Client: The target is an archease from Cyanophyceae, possibly a single domain of it: MQPSDYSESGFEEIDHTADWSYRVWATSLEELFIQAALALFTLAGIQLVREIQVRREIQLHGVDYESLLVAWLNELLYLRESENLGFNRFEILALDAENLKVLMSGAPIHHWTKFIKAVTYHNLSINKTDRGFETTLVLDV

The starting design is a 76-residue minibinder: GKFEELYKRLLEVYKKGDIEELYEFLKAAAEEDEELLYDVAVDAYQKAETEEEQIMFAKMIGFAGQDPEEFKFLFQ

This is the structural model for those sequences.
């Protein structure tokens, strides 16, 4: 049983004997997106340069919240691949079913333990819960 | 000192544009003094004058933290 204040928003790796996946939960959709992104970097074992701070603002479009979430997480992986950047702080500037605008802070990566190739759409559904929202994300490694 | 010498050599090899030569240089530099390579790469990142330079130096920081062979994909 988890402490109530720690369990309001968070993430947890799910059994990865065959596929990698993680569950994310939060009290709002904005926080769900933030926790999903934090989880991605945590599961990859990413460590950022402490001496540097990089800021990025991105805007993405999608057809629903699920497509938007996957597009955003894969954009984060693209930035890792193309610029060697990771992010550990996020401010959602706008979010609706078709639009995301986010300000991100991070730094160059100096260490990682797992290579995540992509975030997939496999059985993806963002579900409303008594305490907010939750989803399960399946990773291609 | 050693910092300035490594910085100069890093820039010289980088400007040649040969990814295999850069990879071998970074590997050798990390083997000699991984902490120095990290410090030089971070300083180079902070002093970069173009976005292209900044991206390249960010990639070099990754080399200082891990096996350069695993980071070759960053230089495609």
């Amino acid at each position: 049983m988890q402490p109530s204040d720690y369990s309001e928003s968070g993430f947890e790796e799910i059994d990865h004997t065959a596929d990698w996946s993680y569950r994310v939960w939060a009290t709002s959709l904005e926080e769900l997106f933030i926790q999903a992104a934090l989880a991605l970097f945590t599961l990859a074992g990413i460590q950022l340069v402490r001496e540097i701070q990089v800021r990025r603002e991105i805007q993405l479009h999608g057809v629903d919240y699920e497509s938007l979430l996957v597009a955003w997480l894969n954009e984060l992986l693209y930035l890792r691949e193309s610029e060697n950047l990771g992010f550990n702080r996020f401010e959602i500037l706008a979010l609706d079913a078709e639009n995301l605008k986010v300000l991100m802070s991070g730094a160059p990566i100096h260490h990682w333990t797992k290579f995540i190739k992509a975030v997939t759409y496999h059985n993806l559904s963002i579900n409303k819960t008594d305490r907010g929202f939750e989803t399960t994300l399946v990773l291609d490694v | 000192g050693k910092f300035e010498e490594l910085y100069k050599r890093l820039l010289e090899v980088y400007k040649k544009g040969d990814i295999e030569e850069l990879y071998e240089f970074l590997k050798a530099a990390a083997e000699e003094d991984e902490e120095l390579l990290y410090d030089v790469a971070v300083d180079a990142y902070q002093k970069a004058e173009t976005e292209e330079e900044q991206i390249m130096f960010a990639k070099m920081i990754g080399f200082a933290g891990q096996d350069p062979e695993e980071f070759k994909f960053l230089f495609q």

Where do they meet?

Consultant: At a target surface comprising Val49, Glu51, Ile52 and Val54, the stretch from Glu81 to Leu85, and Pro108 through Trp112 with Phe115. All structures and outcomes here are computed predictions, unverified by experiment. Mutations are in the binder, the residues they touch are the target's, and each round is compared with the parent, the best design so far.

Client: What does G62W+Q66V+E70L do?

Consultant: Helix 4's Gly62 grazes Asn84, Ile109 and His110, and helix 5's Glu70 grazes Trp112. Between them, loop residue Gln66 lies against His111 and Trp112, hydrogen-bonding to the latter's backbone. The set is predicted to be very damaging. Trp62 and Leu70 add packing, but Val66 loses hold, so bulk may be a poor substitute for that polar contact.

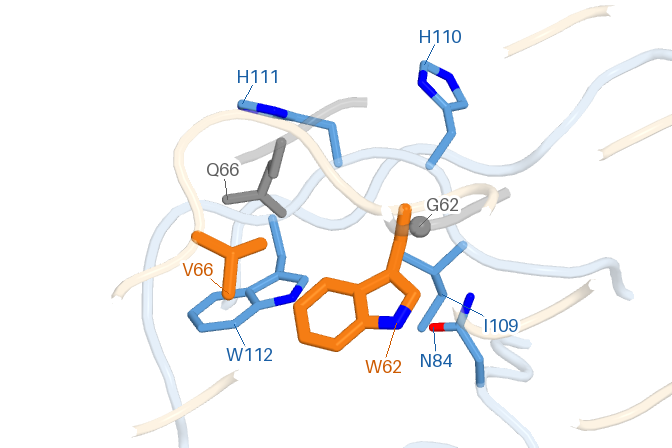
G62W and Q66V near target Asn84 and Ile109 to Trp112, with old side chains gray, new ones orange and target residues blue. Each close-up shows one of several predicted models, with close polar atoms joined by dashes; the text goes by what most predictions agree on, which may be fewer bonds.

Client: And F73L, in helix 5?

Consultant: Phe73 rests on Glu81 and Phe115. Leucine is predicted to be tolerated, with no clear gain, so the parent stays. It retains only Phe115, suggesting the ring is dispensable.

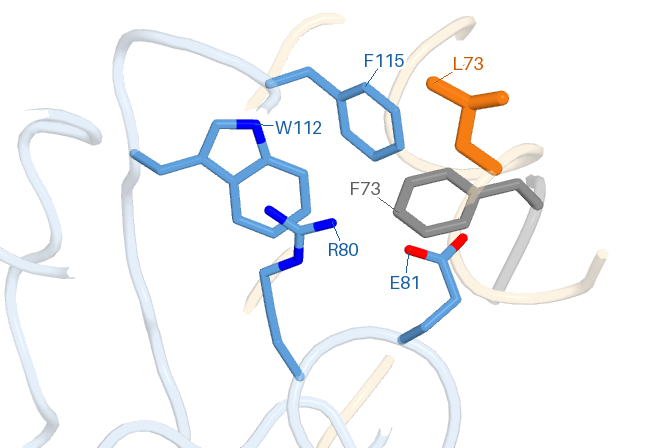
F73L beside target Glu81 and Phe115.

Client: What about I61K+E70S?

Consultant: Ile61, in helix 4, contacts Val49, Pro108 and His110; Glu70 skims Trp112. The pair is predicted to impair binding severely, leaving no reliable placement. A charge on that largely nonpolar patch is a plausible cause.

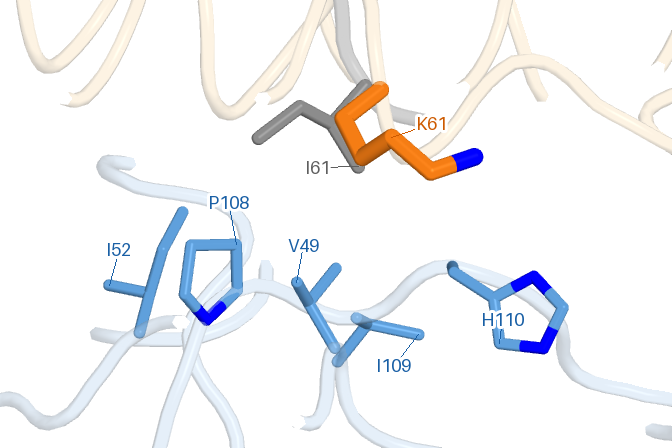
I61K beside target Val49, Pro108 and His110.

Client: How does K15E+Y38K+Q66N fare?

Consultant: Helix 1's Lys15 has no lasting contact. Helix 3's Tyr38 touches Val49 and His110 and hydrogen-bonds to target Glu51, while Gln66 holds His111 and Trp112. This combination is predicted to be advantageous and becomes the parent. Glu15 remains detached and Lys38 keeps His110. Asn66 hydrogen-bonds to His111 and the backbones of His110 and Trp112, and binder Gly62 gains a backbone bond with Ile109. The shorter amide may suit this loop, though its share is uncertain.

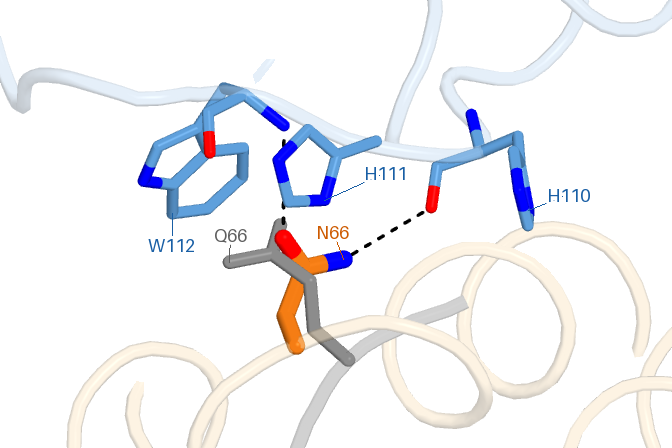
Q66N beside target His110, His111 and Trp112.

Client: Next, Q46L+A58S?

Consultant: Gln46, in helix 3, touches Ile52 and bonds to target Glu51's backbone. Ala58, in helix 4, sits on Pro108, its backbone bonded to Asn84. Binding is predicted to improve, and both carry forward. Leu46 keeps the Ile52 contact, while Ser58 adds hydrogen bonds to the Glu83 and Asn84 backbones. Either the nonpolar match or the small hydroxyl could be responsible.

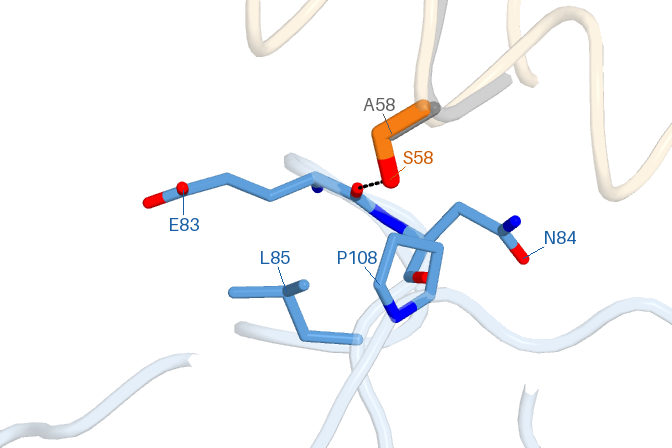
A58S beside target Glu83, Asn84 and Pro108.

Client: What happens with Y45R+S58A+L74M?

Consultant: Helix 3's Tyr45 covers Ile52 and Pro108, Ser58 bonds to Glu83 and Asn84, and helix 5's Leu74 brushes Arg80, Glu81 and Asn84. The prediction is heavily damaging, with no dependable docking. Earlier parents accommodate Ala58, so suspicion falls more on arginine facing a hydrophobic surface.

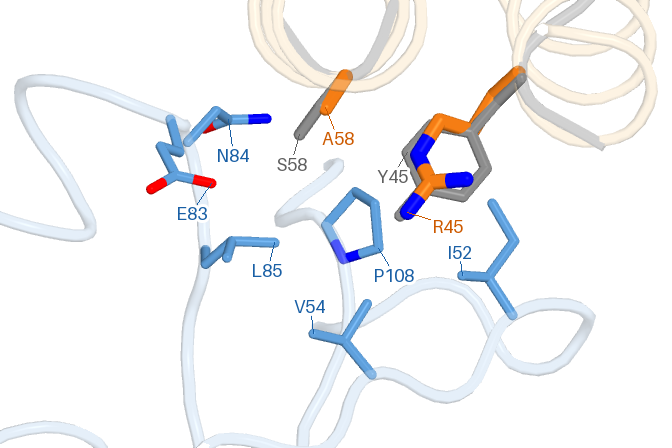
S58A and Y45R, overlaid on the earlier design's pose, near target Ile52, Asn84 and Pro108.

Client: And G62L+L74H?

Consultant: Gly62 shares a backbone hydrogen bond with Ile109, and Leu74 lightly meets Arg80, Glu81 and Asn84. A large impairment of binding is predicted. Leu62 touches Asn84 and Ile109 through Trp112 but loses the bond; His74 just reaches Glu81. As with tryptophan, a side chain at 62 may crowd the loop, though neither appears alone.

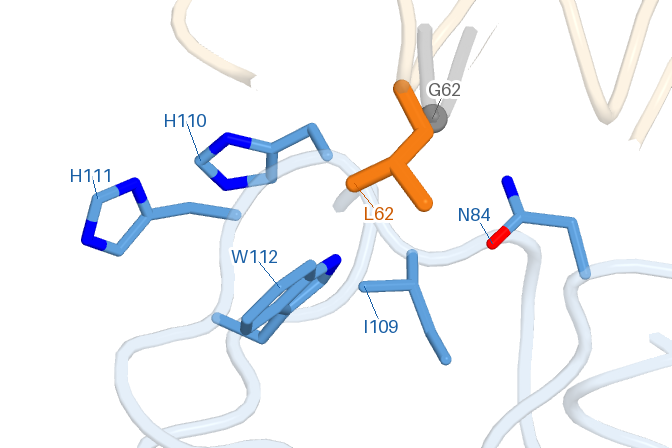
G62L near target Asn84 and Ile109 to Trp112.

Client: What of N66Q+F71M+F73N?

Consultant: Asn66 bonds to the His110 and Trp112 backbones. Helix 5's Phe71 leans on Trp112, and Phe73 on Glu81, Trp112 and Phe115. Together they are predicted to be tolerated, without displacing the parent. Gln66 keeps the Trp112 backbone bond, Met71 still meets Trp112, and Asn73 lets go. Neither ring seems essential.

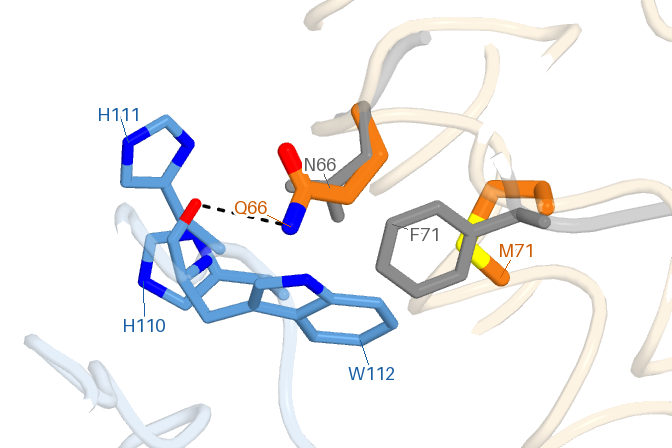
N66Q and F71M near target His110, His111 and Trp112.

Client: How about S58N+G65Q?

Consultant: Ser58 nestles against Glu83, Asn84 and Pro108, while helix 4's Gly65 bonds through its backbone to His111. Enlarging both is predicted to be highly damaging. No credible arrangement emerges, perhaps because these close approaches leave little room.

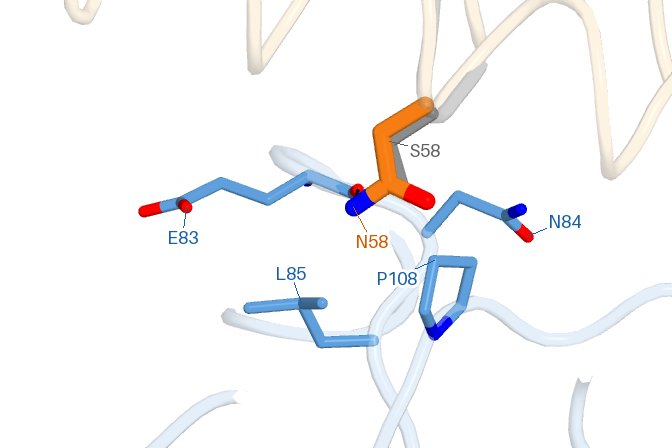
S58N beside target Glu83, Asn84 and Pro108.

Client: And S58K alone?

Consultant: It replaces the serine bonded to Glu83 and Asn84, and is predicted to impair binding sharply. The binder has no settled position. Despite the nearby acid, a long, charged side chain probably cannot fit.

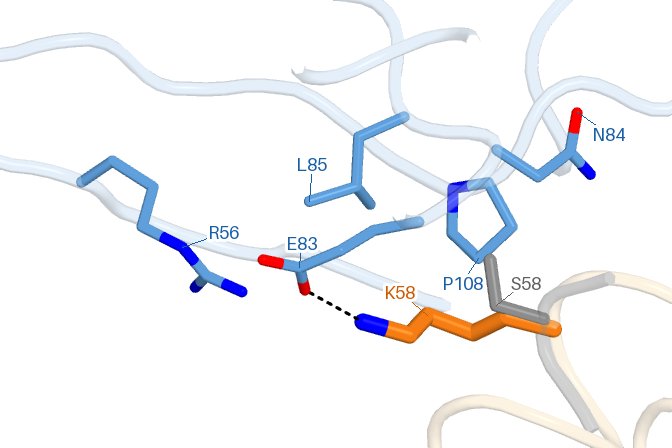
S58K near target Arg56, Glu83, Asn84 and Pro108.

Client: What does V42L+Y45F+L74W do?

Consultant: Helix 3's Val42 touches target Glu51 and Ile52, Tyr45 covers Ile52 and Pro108, and Leu74 skims Arg80, Glu81 and Asn84. Severe damage to binding is predicted. Leu42 reaches Val49, Phe45 adds Val54, and Trp74 bonds to Glu81's backbone. However, binder Lys38 loses His110, and Gly62 and Gly65 lose their backbone bonds. Added bulk may lever the binder off that loop.

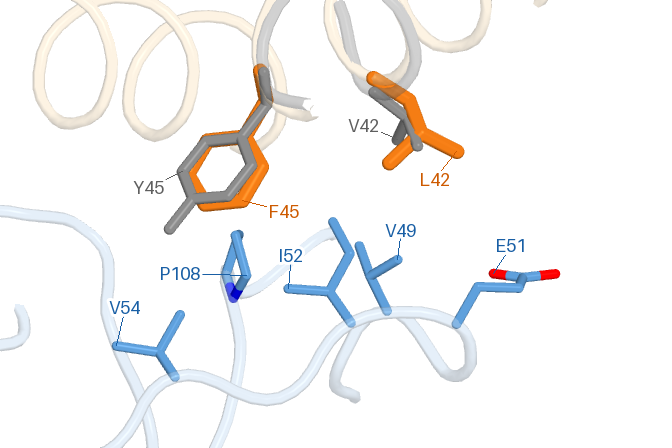
Y45F and V42L near target Val49, Ile52, Val54 and Pro108.

Client: Next, I55L+F73K?

Consultant: Helix 4's Ile55 lies against Glu83, and Phe73 against Glu81, Trp112 and Phe115. These are predicted to be damaging. Leu55 keeps Glu83 and Lys73 only brushes Glu81. Binder Asn66 gains contact with Trp112, but Ser58 loses its bond to Asn84's backbone, so a shift in helix 4 may contribute.

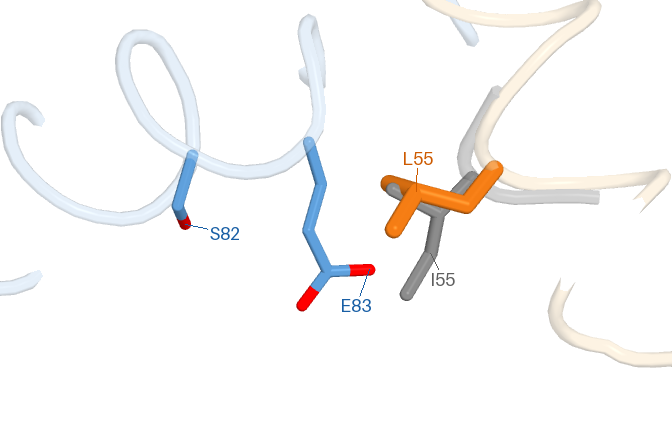
I55L beside target Ser82 and Glu83.

Client: And K38Y+S58D+F71V?

Consultant: Lys38 touches His110, Ser58 bonds to Glu83 and Asn84, and Phe71 meets Trp112. The trio is predicted to impair binding greatly, and its placement is unresolved. The starting design accommodates Tyr38, whereas aspartate puts a charge near Glu83 in an apparently cramped spot, making it the likelier culprit.

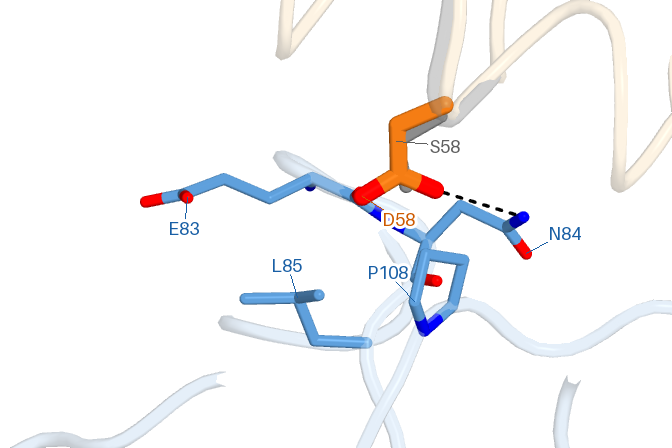
S58D beside target Glu83, Asn84 and Pro108.

Client: What about D43E+F71R?

Consultant: Helix 3's Asp43 has no regular partner, and Phe71 rests on Trp112. The pair is predicted to improve binding and joins the parent. Neither new side chain holds the target, but binder Asn66 gains packing on Trp112, and Leu74 on Asn84. The neighbors may settle better, though the contacts offer no firm explanation.

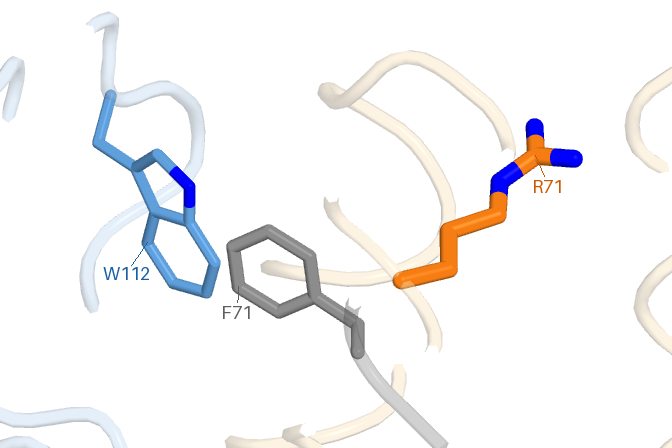
F71R near target Trp112.

Client: How does Y45A fare?

Consultant: Tyr45 spans Ile52 and Pro108. Its removal is predicted to be very damaging. Alanine scarcely reaches Ile52, the binder shifts, and its Val42 loses target Glu51 and Ile52. Despite new contacts elsewhere, this suggests the ring anchors the interface.

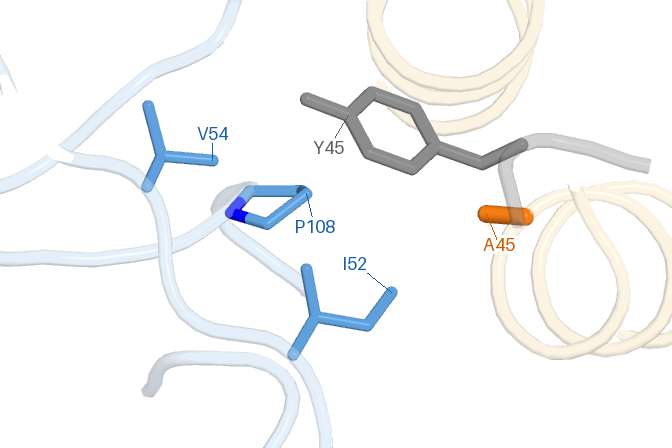
Y45A near target Ile52, Val54 and Pro108.

Client: And I61L+L74G?

Consultant: Ile61 sits on Pro108 and His110, and Leu74 on Asn84 and Trp112. Here the prediction is impaired binding. Leu61 trades His110 for Val49, Gly74 loses contact, and binder Asn66 no longer packs against His111. Reduced packing could explain it, as could glycine loosening the helix.

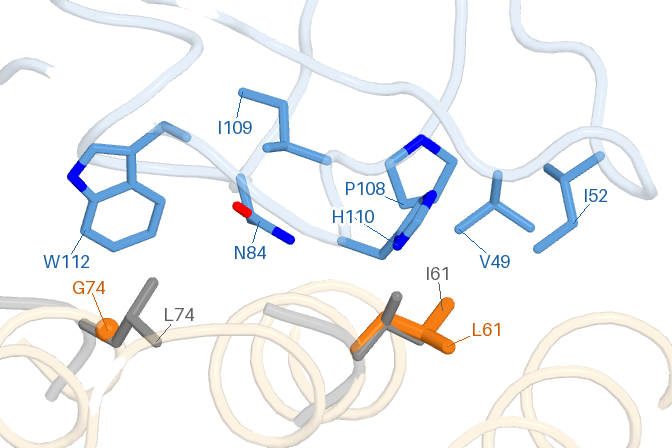
I61L and L74G near target Val49, Asn84, Pro108, His110 and Trp112.

Client: What does F73L do on this parent?

Consultant: Phe73 now only grazes Glu81. Leucine is predicted to be advantageous and is kept. It settles against Phe115, apparently supplying a nonpolar contact the ring no longer makes. A mutation's value can thus depend on its neighbors.

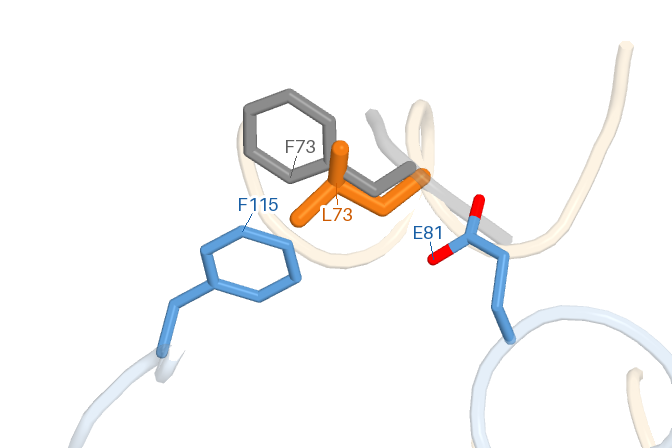
F73L beside target Glu81 and Phe115.

Client: Which design is best overall?

Consultant: The one carrying K15E+Y38K+D43E+Q46L+A58S+Q66N+F71R+F73L, predicted to bind far better than the start, with a confidently modelled interface: GKFEELYKRLLEVYEKGDIEELYEFLKAAAEEDEELLKDVAVEAYLKAETEEEQIMFSKMIGFAGNDPEERKLLFQ

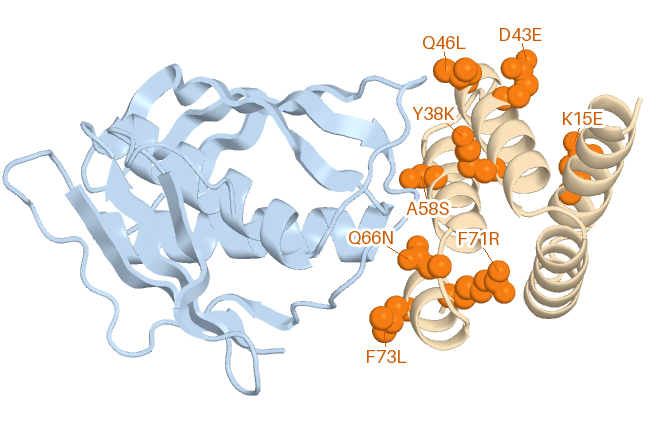
The final complex, with target pale blue, binder pale orange and side chains differing from the start as orange spheres.

Client: So what does this target want?

Consultant: The predictions favor nonpolar cover over its Ile52 and Pro108, from binder Tyr45 supported by Val42, Leu46 and Ile61. They favor small residues at the closest approaches: Ser58 bonding to target Glu83 and Asn84, and Gly62 and Gly65 bonding to Ile109 and His111. An amide at binder 66 suits the target's His110 to Trp112 backbone, while binder Leu73 and Leu74 cover Phe115, Asn84 and Trp112.

They argue against stripping the ring from binder position 45 or enlarging 58. With less certainty, since those mutations come in groups, they disfavor charge at 45 or 61 and bulk at 62 or 65.